# Designing a minibinder against a CopG family protein

The target is a ribbon-helix-helix protein of the CopG family from Desulfolutivibrio.

Target sequence: MNAYPALFERNEKGGFVVSFPDLPGCFTEGDTEVEAMTMAVDAMDGYLGLLRSNGEDVPVPSPLSGVAVPPGGFLALVPVPGNDPEPIPVRISVSINQKLLTDIDRRAKREGMTRSGFLAAGARQLLRQLQE

Starting binder sequence: MVRIYMYDEENKIVVASRRTEERAVEVADSYMEAGAVVEAYIAEKGILKYIWYLDKNGKIVRIKLN

The predicted pose of the binder on its target:
């Protein structure tokens, strides 16, 4: 079971804001240390799940000793849940040229991705390119 | 437990969790109104409840699913 260091800092309302040095954009907060830890586990679980569904590599956790602690903050290890259940995938039927599908599967395997992961990443990239 | 997935205009992700749907909506509202993110997805136990985004005119479109 892996764990990621998280930085806990007091907010101006007396609660805690939590951030992850290894997971940029993973933030949460709680009114107490226990609540903040509970929320941090859930937010991290969601963040890691999103990276996996996008076909992205999960960052290697930094050791606690390797993370600088700013004044007034503290570090704690936030455990990764044992098995992160995948969201139930939406099953769809598509028609794809057989040669193209073979190329997709071959390239996905080379990149360490599933067919679904490769297709999703490609679609997301194209959507970003076409978005206005 | 309610999870918020958000994206900024560079597709950087922001993920947060809150105890209640009301608190999660408040977080998403704060980020969207501040212009910090351009898309927000709010889910409870893996079930998507809300989809929010900026349209081409910069107006926040809020869709509640169910």
């Amino acid at each position: 079971m892996n764990a990621y260091p998280a930085l806990f800092e007091r907010n101006e309302k007396g609660g805690f804001v939590v951030s992850f040095p290894d997971l940029p954009g993973c933030f949460t907060e709680g009114d107490t240390e226990v609540e903040a830890m509970t929320m941090a586990v859930d937010a991290m679980d969601g963040y890691l799940g999103l990276l996996r569904s996008n076909g992205e590599d999960v960052p290697v956790p930094s050791p606690l000793s390797g993370v600088a602690v700013p004044p007034g903050g503290f570090l704690a290890l936030v455990p990764v849940p044992g098995n992160d259940p995948e969201p139930i995938p939406v099953r769809i039927s598509v028609s794809i040229n057989q040669k193209l599908l073979t190329d997709i599967d071959r390239r996905a395997k080379r990149e360490g991705m599933t067919r679904s992961g490769f297709l999703a990443a490609g679609a997301r990239q194209l959507l970003r390119q076409l978005q206005e | 437990m309610v999870r918020i997935y958000m994206y900024d205009e560079e597709n950087k992700i922001v993920v947060a969790s809150r105890r209640t749907e009301e608190r999660a909506v408040e977080v998403a509202d704060s980020y969207m109104e501040a212009g910090a993110v351009v898309e927000a997805y709010i889910a409870e136990k893996g079930i998507l409840k809300y989809i929010w985004y900026l349209d081409k005119n910069g107006k926040i479109v809020r869709i509640k699913l169910n």

Every structure and binding outcome here is computed rather than measured.

## 1. V15A

Binder V15, in the second strand, pairs its backbone with target G25 and F27 and touches A43, G46 and Y47. Is V15A predicted to be the better binder?

Result: No, it is predicted to be comparable, and the parent sequence stays. Alanine gives up A43 and G46 but keeps Y47 and the backbone hydrogen bonds, which may matter more.

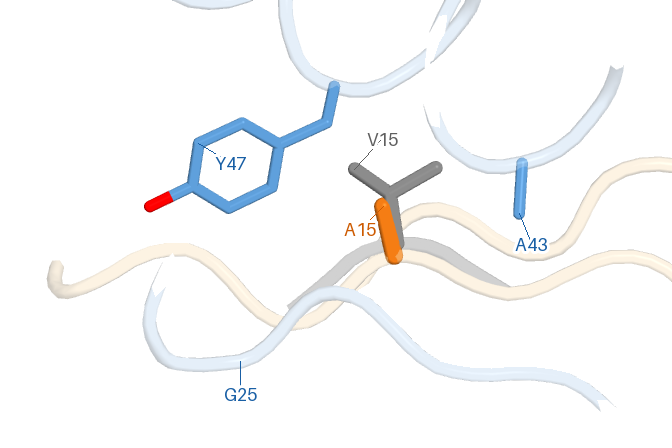
V15A near target G25, A43 and Y47, with the old side chain gray, the new one orange and target residues blue. The close-ups each come from a single predicted structure, whose polar contacts are dashed; only those that persist from model to model count as bonds in the text.

## 2. R3K and R18E

Binder R3 forms salt bridges with target D42 and D45, while R18 forms one with E29 and hydrogen-bonds to T28. How do R3K and R18E affect the bound state?

Result: It is predicted to be destabilised, with no reliable placement of the binder. Glutamate may repel E29, and lysine offers fewer hydrogen bonds than arginine, so either could be responsible.

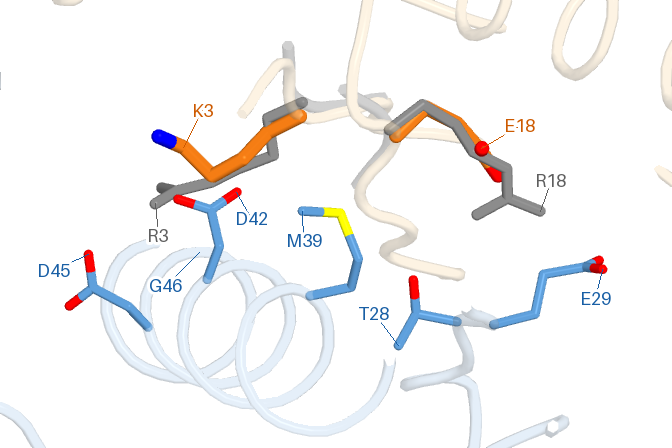
R3K and R18E, overlaid on the earlier pose near target T28, E29, D42 and D45.

## 3. M1E

At the binder's tip, M1 rests against target T38, M39 and D42. Is M1E expected to bind worse?

Result: No, about equally, so it is not adopted. Glutamate reaches the same residues despite sharing D42's charge, perhaps because a chain end adjusts easily.

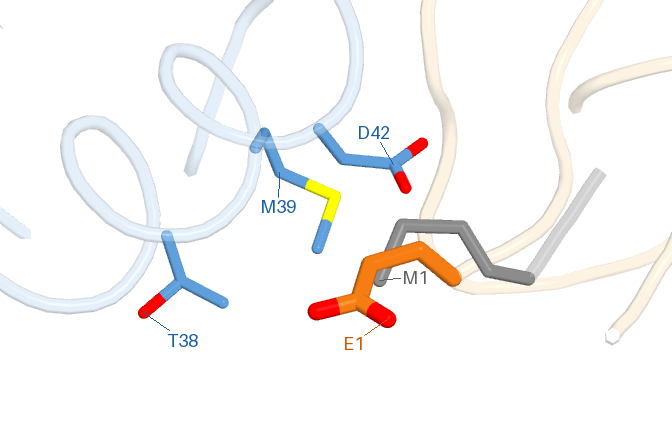
M1E beside target T38, M39 and D42.

## 4. I13V

Binder I13, in the second strand, lies against target Y47 and L50. How does I13V stack up against the parent sequence?

Result: Predicted binding is roughly level, and I13 stays. The binder shifts, but valine meets both residues, suggesting that a smaller nonpolar side chain suffices.

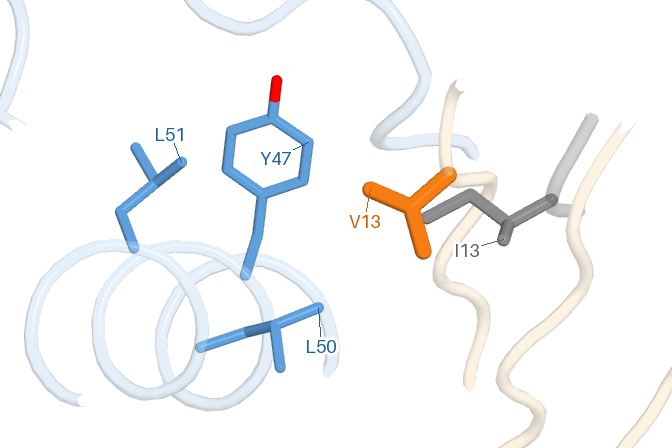
I13V near target Y47, L50 and L51.

## 5. M1I and Y5Q

Binder M1 touches target T38, M39 and D42, and first-strand Y5 covers G46. Is the variant with M1I and Y5Q predicted to bind better?

Result: No, worse, and its position is uncertain. Glutamine may cover the exposed surface at glycine less well than a flat ring, though M1I could also contribute.

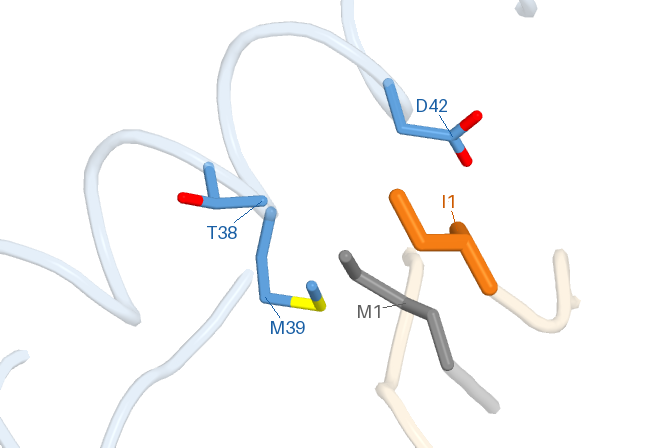
M1I beside target T38, M39 and D42.

## 6. V15I and E39Q

Binder V15 faces target A43, G46 and Y47, while third-strand E39 has no lasting target contact. What do V15I and E39Q do to the bound state?

Result: It is predicted to be greatly destabilised, and no dependable arrangement emerges. One substitution adds bulk and the other removes a charge, and this design cannot separate them.

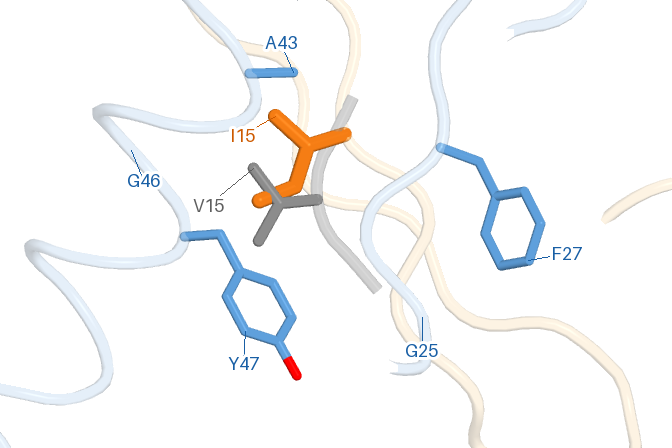
V15I among target G25, F27, A43, G46 and Y47.

## 7. R3A and I13M

Binder R3 engages target D42 and D45, and I13 meets Y47 and L50. Are R3A and I13M expected to weaken binding?

Result: Yes, by a lot, leaving the binder's placement unresolved. Alanine cannot make arginine's salt bridges, a plausible cause, although methionine's effect is not isolated.

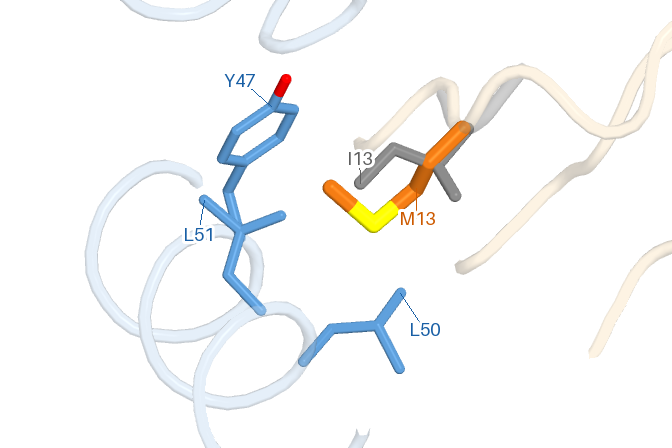
I13M, overlaid on the earlier pose near target Y47, L50 and L51.

## 8. V14Y and V15A

Binder V14 only grazes target G25, while its neighbour V15 pairs with G25 and F27. How does combining V14Y and V15A compare with the parent sequence?

Result: It is far ahead in predicted binding and becomes the parent sequence. Y14 settles against G25, and A15 keeps the backbone pairing. Binder M6 and K12 also gain contact with target F27 and P24, respectively.

V15A alone was neutral, which points to tyrosine, perhaps because its ring covers glycine well. It may still need alanine beside it.

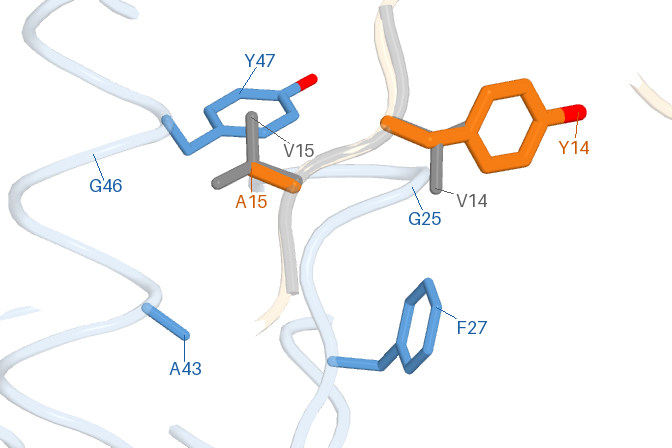
V14Y and V15A near target G25, F27 and Y47, with the old binder overlaid on the new pose.

## 9. A16S

Binder A16, in the same strand, touches target F27. Is A16S predicted to be the better binder?

Result: Yes, and it is carried forward. Serine keeps that contact and hydrogen-bonds to the F27 backbone, while binder R18 regains a hydrogen bond to target T28. A small hydroxyl probably secures the strand pairing without crowding it.

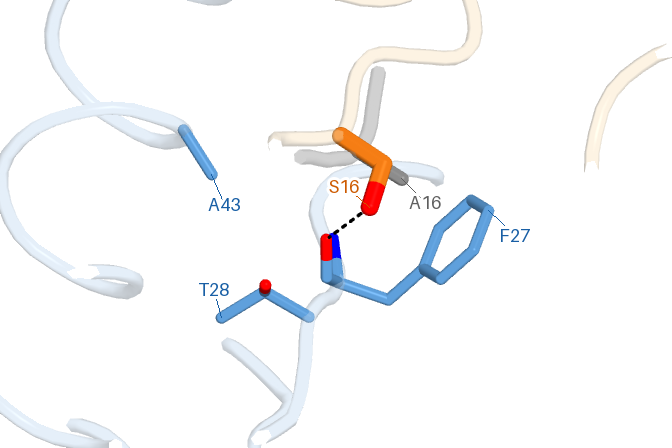
A16S near target F27, T28 and A43.

## 10. I13P

Binder I13 now contacts target Y47, L50 and L51. What is the impact of I13P on the bound state?

Result: Its predicted stability is essentially unaltered, so I13 stays. Proline retains Y47 and L50, and a new hydrogen bond from binder Y7 to target N54 may offset losing L51.

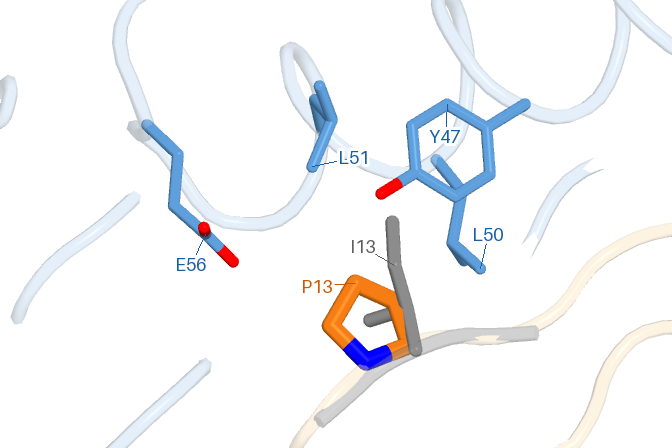
I13P near target Y47, L50 and L51, with the old binder overlaid on the new pose.

## 11. R3N

Binder R3, in the first strand, now makes salt bridges with target D42, D45 and E86. Is R3N expected to bind worse?

Result: Yes, far worse. Asparagine hydrogen-bonds to D42, but the salt bridges vanish and the binder shifts. This acidic cluster appears to need a long, positive side chain.

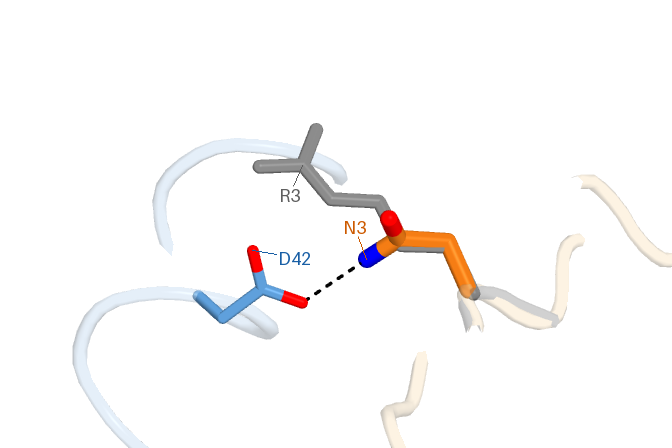
R3N beside target D42, with the old binder overlaid on the new pose.

## 12. E39Q

In the current parent sequence, binder E39 forms a salt bridge with target R91. Where does E39Q stand on binding?

Result: It is predicted to fall far behind, with no trustworthy bound structure. Glutamine is similar in size but neutral, so charge may matter, whether to the target or within the binder. This substitution could also account for design 6.

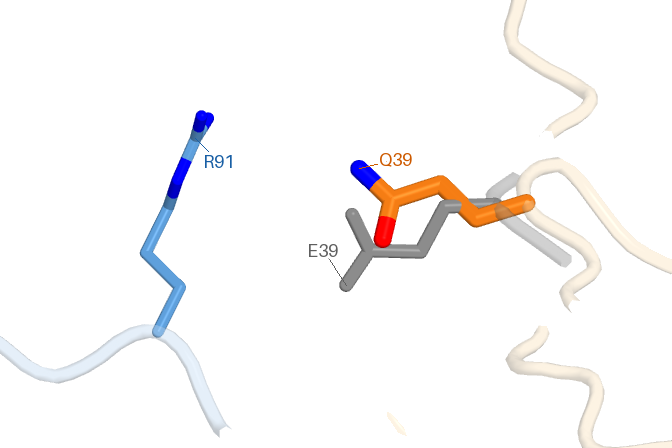
E39Q near target R91.

## 13. Y31L

Y31, on the binder's helix, leans against target F27. Is Y31L predicted to improve binding?

Result: No, it is comparable, and Y31 stays. Leucine only brushes F27, suggesting that this aromatic contact contributes little.

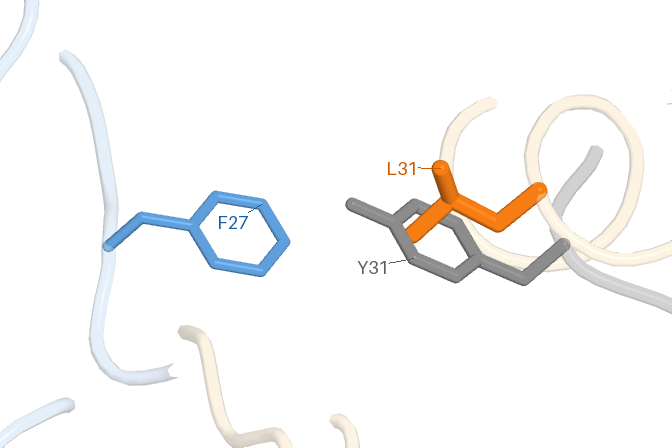
Y31L beside target F27.

## 14. R18Y and E39Q

Binder R18 interacts with target T28 and E29, and binder E39 with target R91. How do R18Y and E39Q change the bound state?

Result: It is predicted to be strongly destabilised, with no well-defined pose. E39Q is already very costly alone, so this says little about tyrosine.

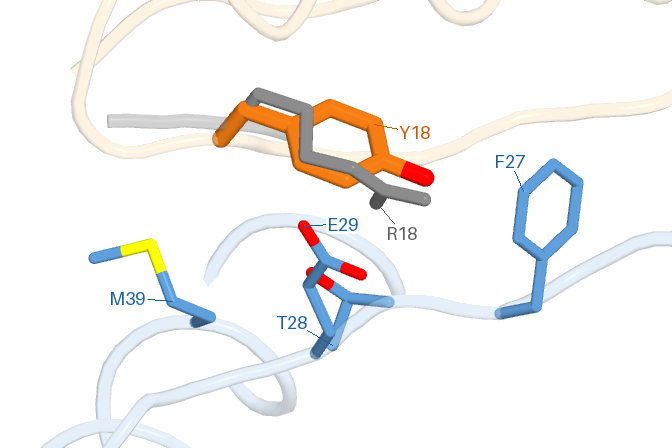
R18Y near target F27, T28, E29 and M39.

## 15. A15F and Y53F

Binder A15 touches target Y47 and pairs with G25 and F27, while fourth-strand Y53 contacts T114. Are A15F and Y53F expected to make binding worse?

Result: Yes. F15 adds contact with A43 and G46, but F53 loses T114, and binder M1 and R3 fit less closely against the target helix. The larger ring may wedge them away, though Y53F could share the blame.

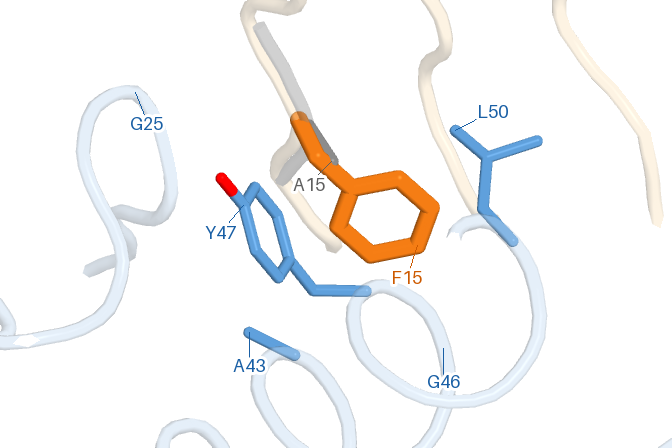
A15F near target A43, G46 and Y47, with the old binder overlaid on the new pose.

## 16. E39D

Binder E39 is paired with target R91. How does E39D measure up against the parent sequence?

Result: Predicted binding is roughly level, and E39 stays. The shorter aspartate has no persistent target contact, so the salt bridge seems dispensable. Negative charge may be what counts, but the contacts do not explain why.

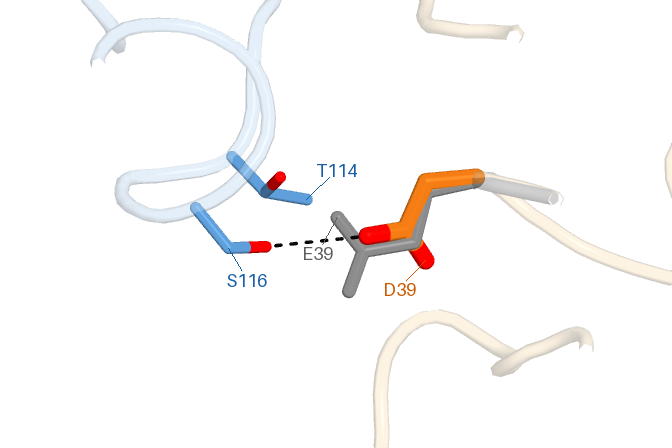
E39D with target T114 and S116, the old binder overlaid on the new pose.

## 17. S17N and E44L

Binder S17 hydrogen-bonds to target T28 and D42 and touches A43, while third-strand E44 just reaches E86. Is the variant with S17N and E44L predicted to bind better?

Result: Yes, and both are carried forward. N17 hydrogen-bonds to T28, D42 and the M39 backbone, while binder R18 loses its bond to T28. L44 makes no lasting target contact.

The amide may link the target's strand and helix better, or removing a negative charge near E86 may help. Neither substitution is tested alone.

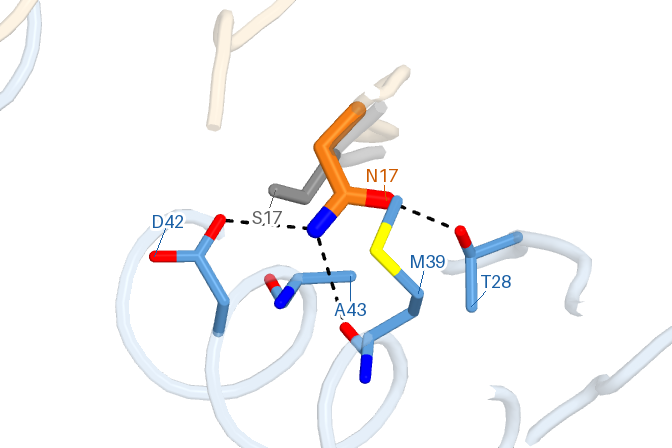
S17N among target T28, M39, D42 and A43.

## 18. Y5K and L48M

Binder Y5 now touches target G46, L50 and P89, while fourth-strand L48 has no consistent target contact. What effect do Y5K and L48M have on the bound state?

Result: It is predicted to be destabilised, so both are dropped. K5 keeps only L50, the binder shifts, and R3 loses its salt bridge to E86. Losing the ring is a likely cause, though M48, still off the interface, could act indirectly.

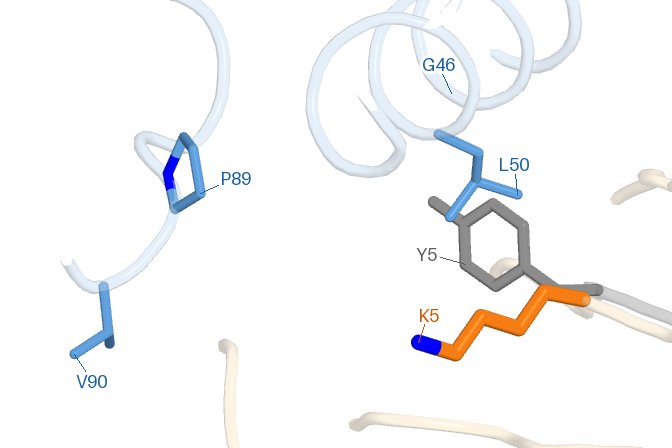
Y5K near target G46, L50, P89 and V90.

## What this target wants

Design 17 is the best overall, carrying V14Y, V15A, A16S, S17N and E44L. It is predicted to bind far better than the start, with a confidently modelled interface.

Final binder sequence: MVRIYMYDEENKIYASNRRTEERAVEVADSYMEAGAVVEAYIALKGILKYIWYLDKNGKIVRIKLN

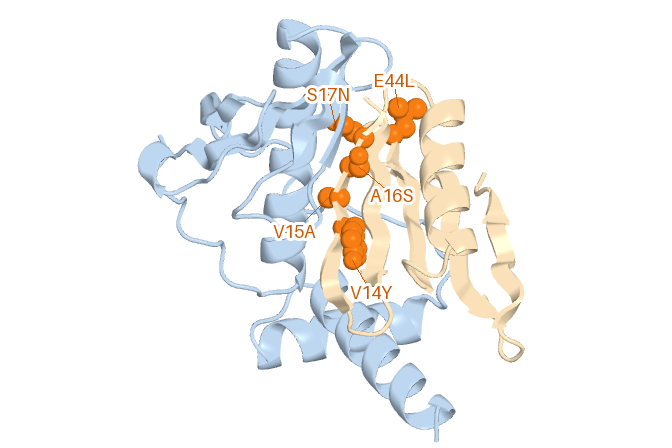
The final complex, with the target pale blue, the binder pale orange and the substituted side chains as orange spheres.

The predictions favor a binder strand that pairs with target G25 and F27. Along it, they favor tyrosine at binder position 14, a small residue at 15 and serine at 16 to bond with the target backbone. Asparagine at 17 also fits, though it shares credit with E44L. Position 13 accepts isoleucine, valine or proline against target Y47 and L50.

Around that strand, they favor arginine at binder position 3 for target D42, D45 and E86, and an acidic residue at 39. Keeping binder Y5 over target G46 and binder R18 beside target E29 looks prudent, although both are only changed alongside other substitutions. Positions 1 and 31 show some tolerance.

The clearest things to avoid for predicted binding are a short, neutral side chain at binder position 3 and glutamine at 39, with weaker evidence against a bulky ring at 15.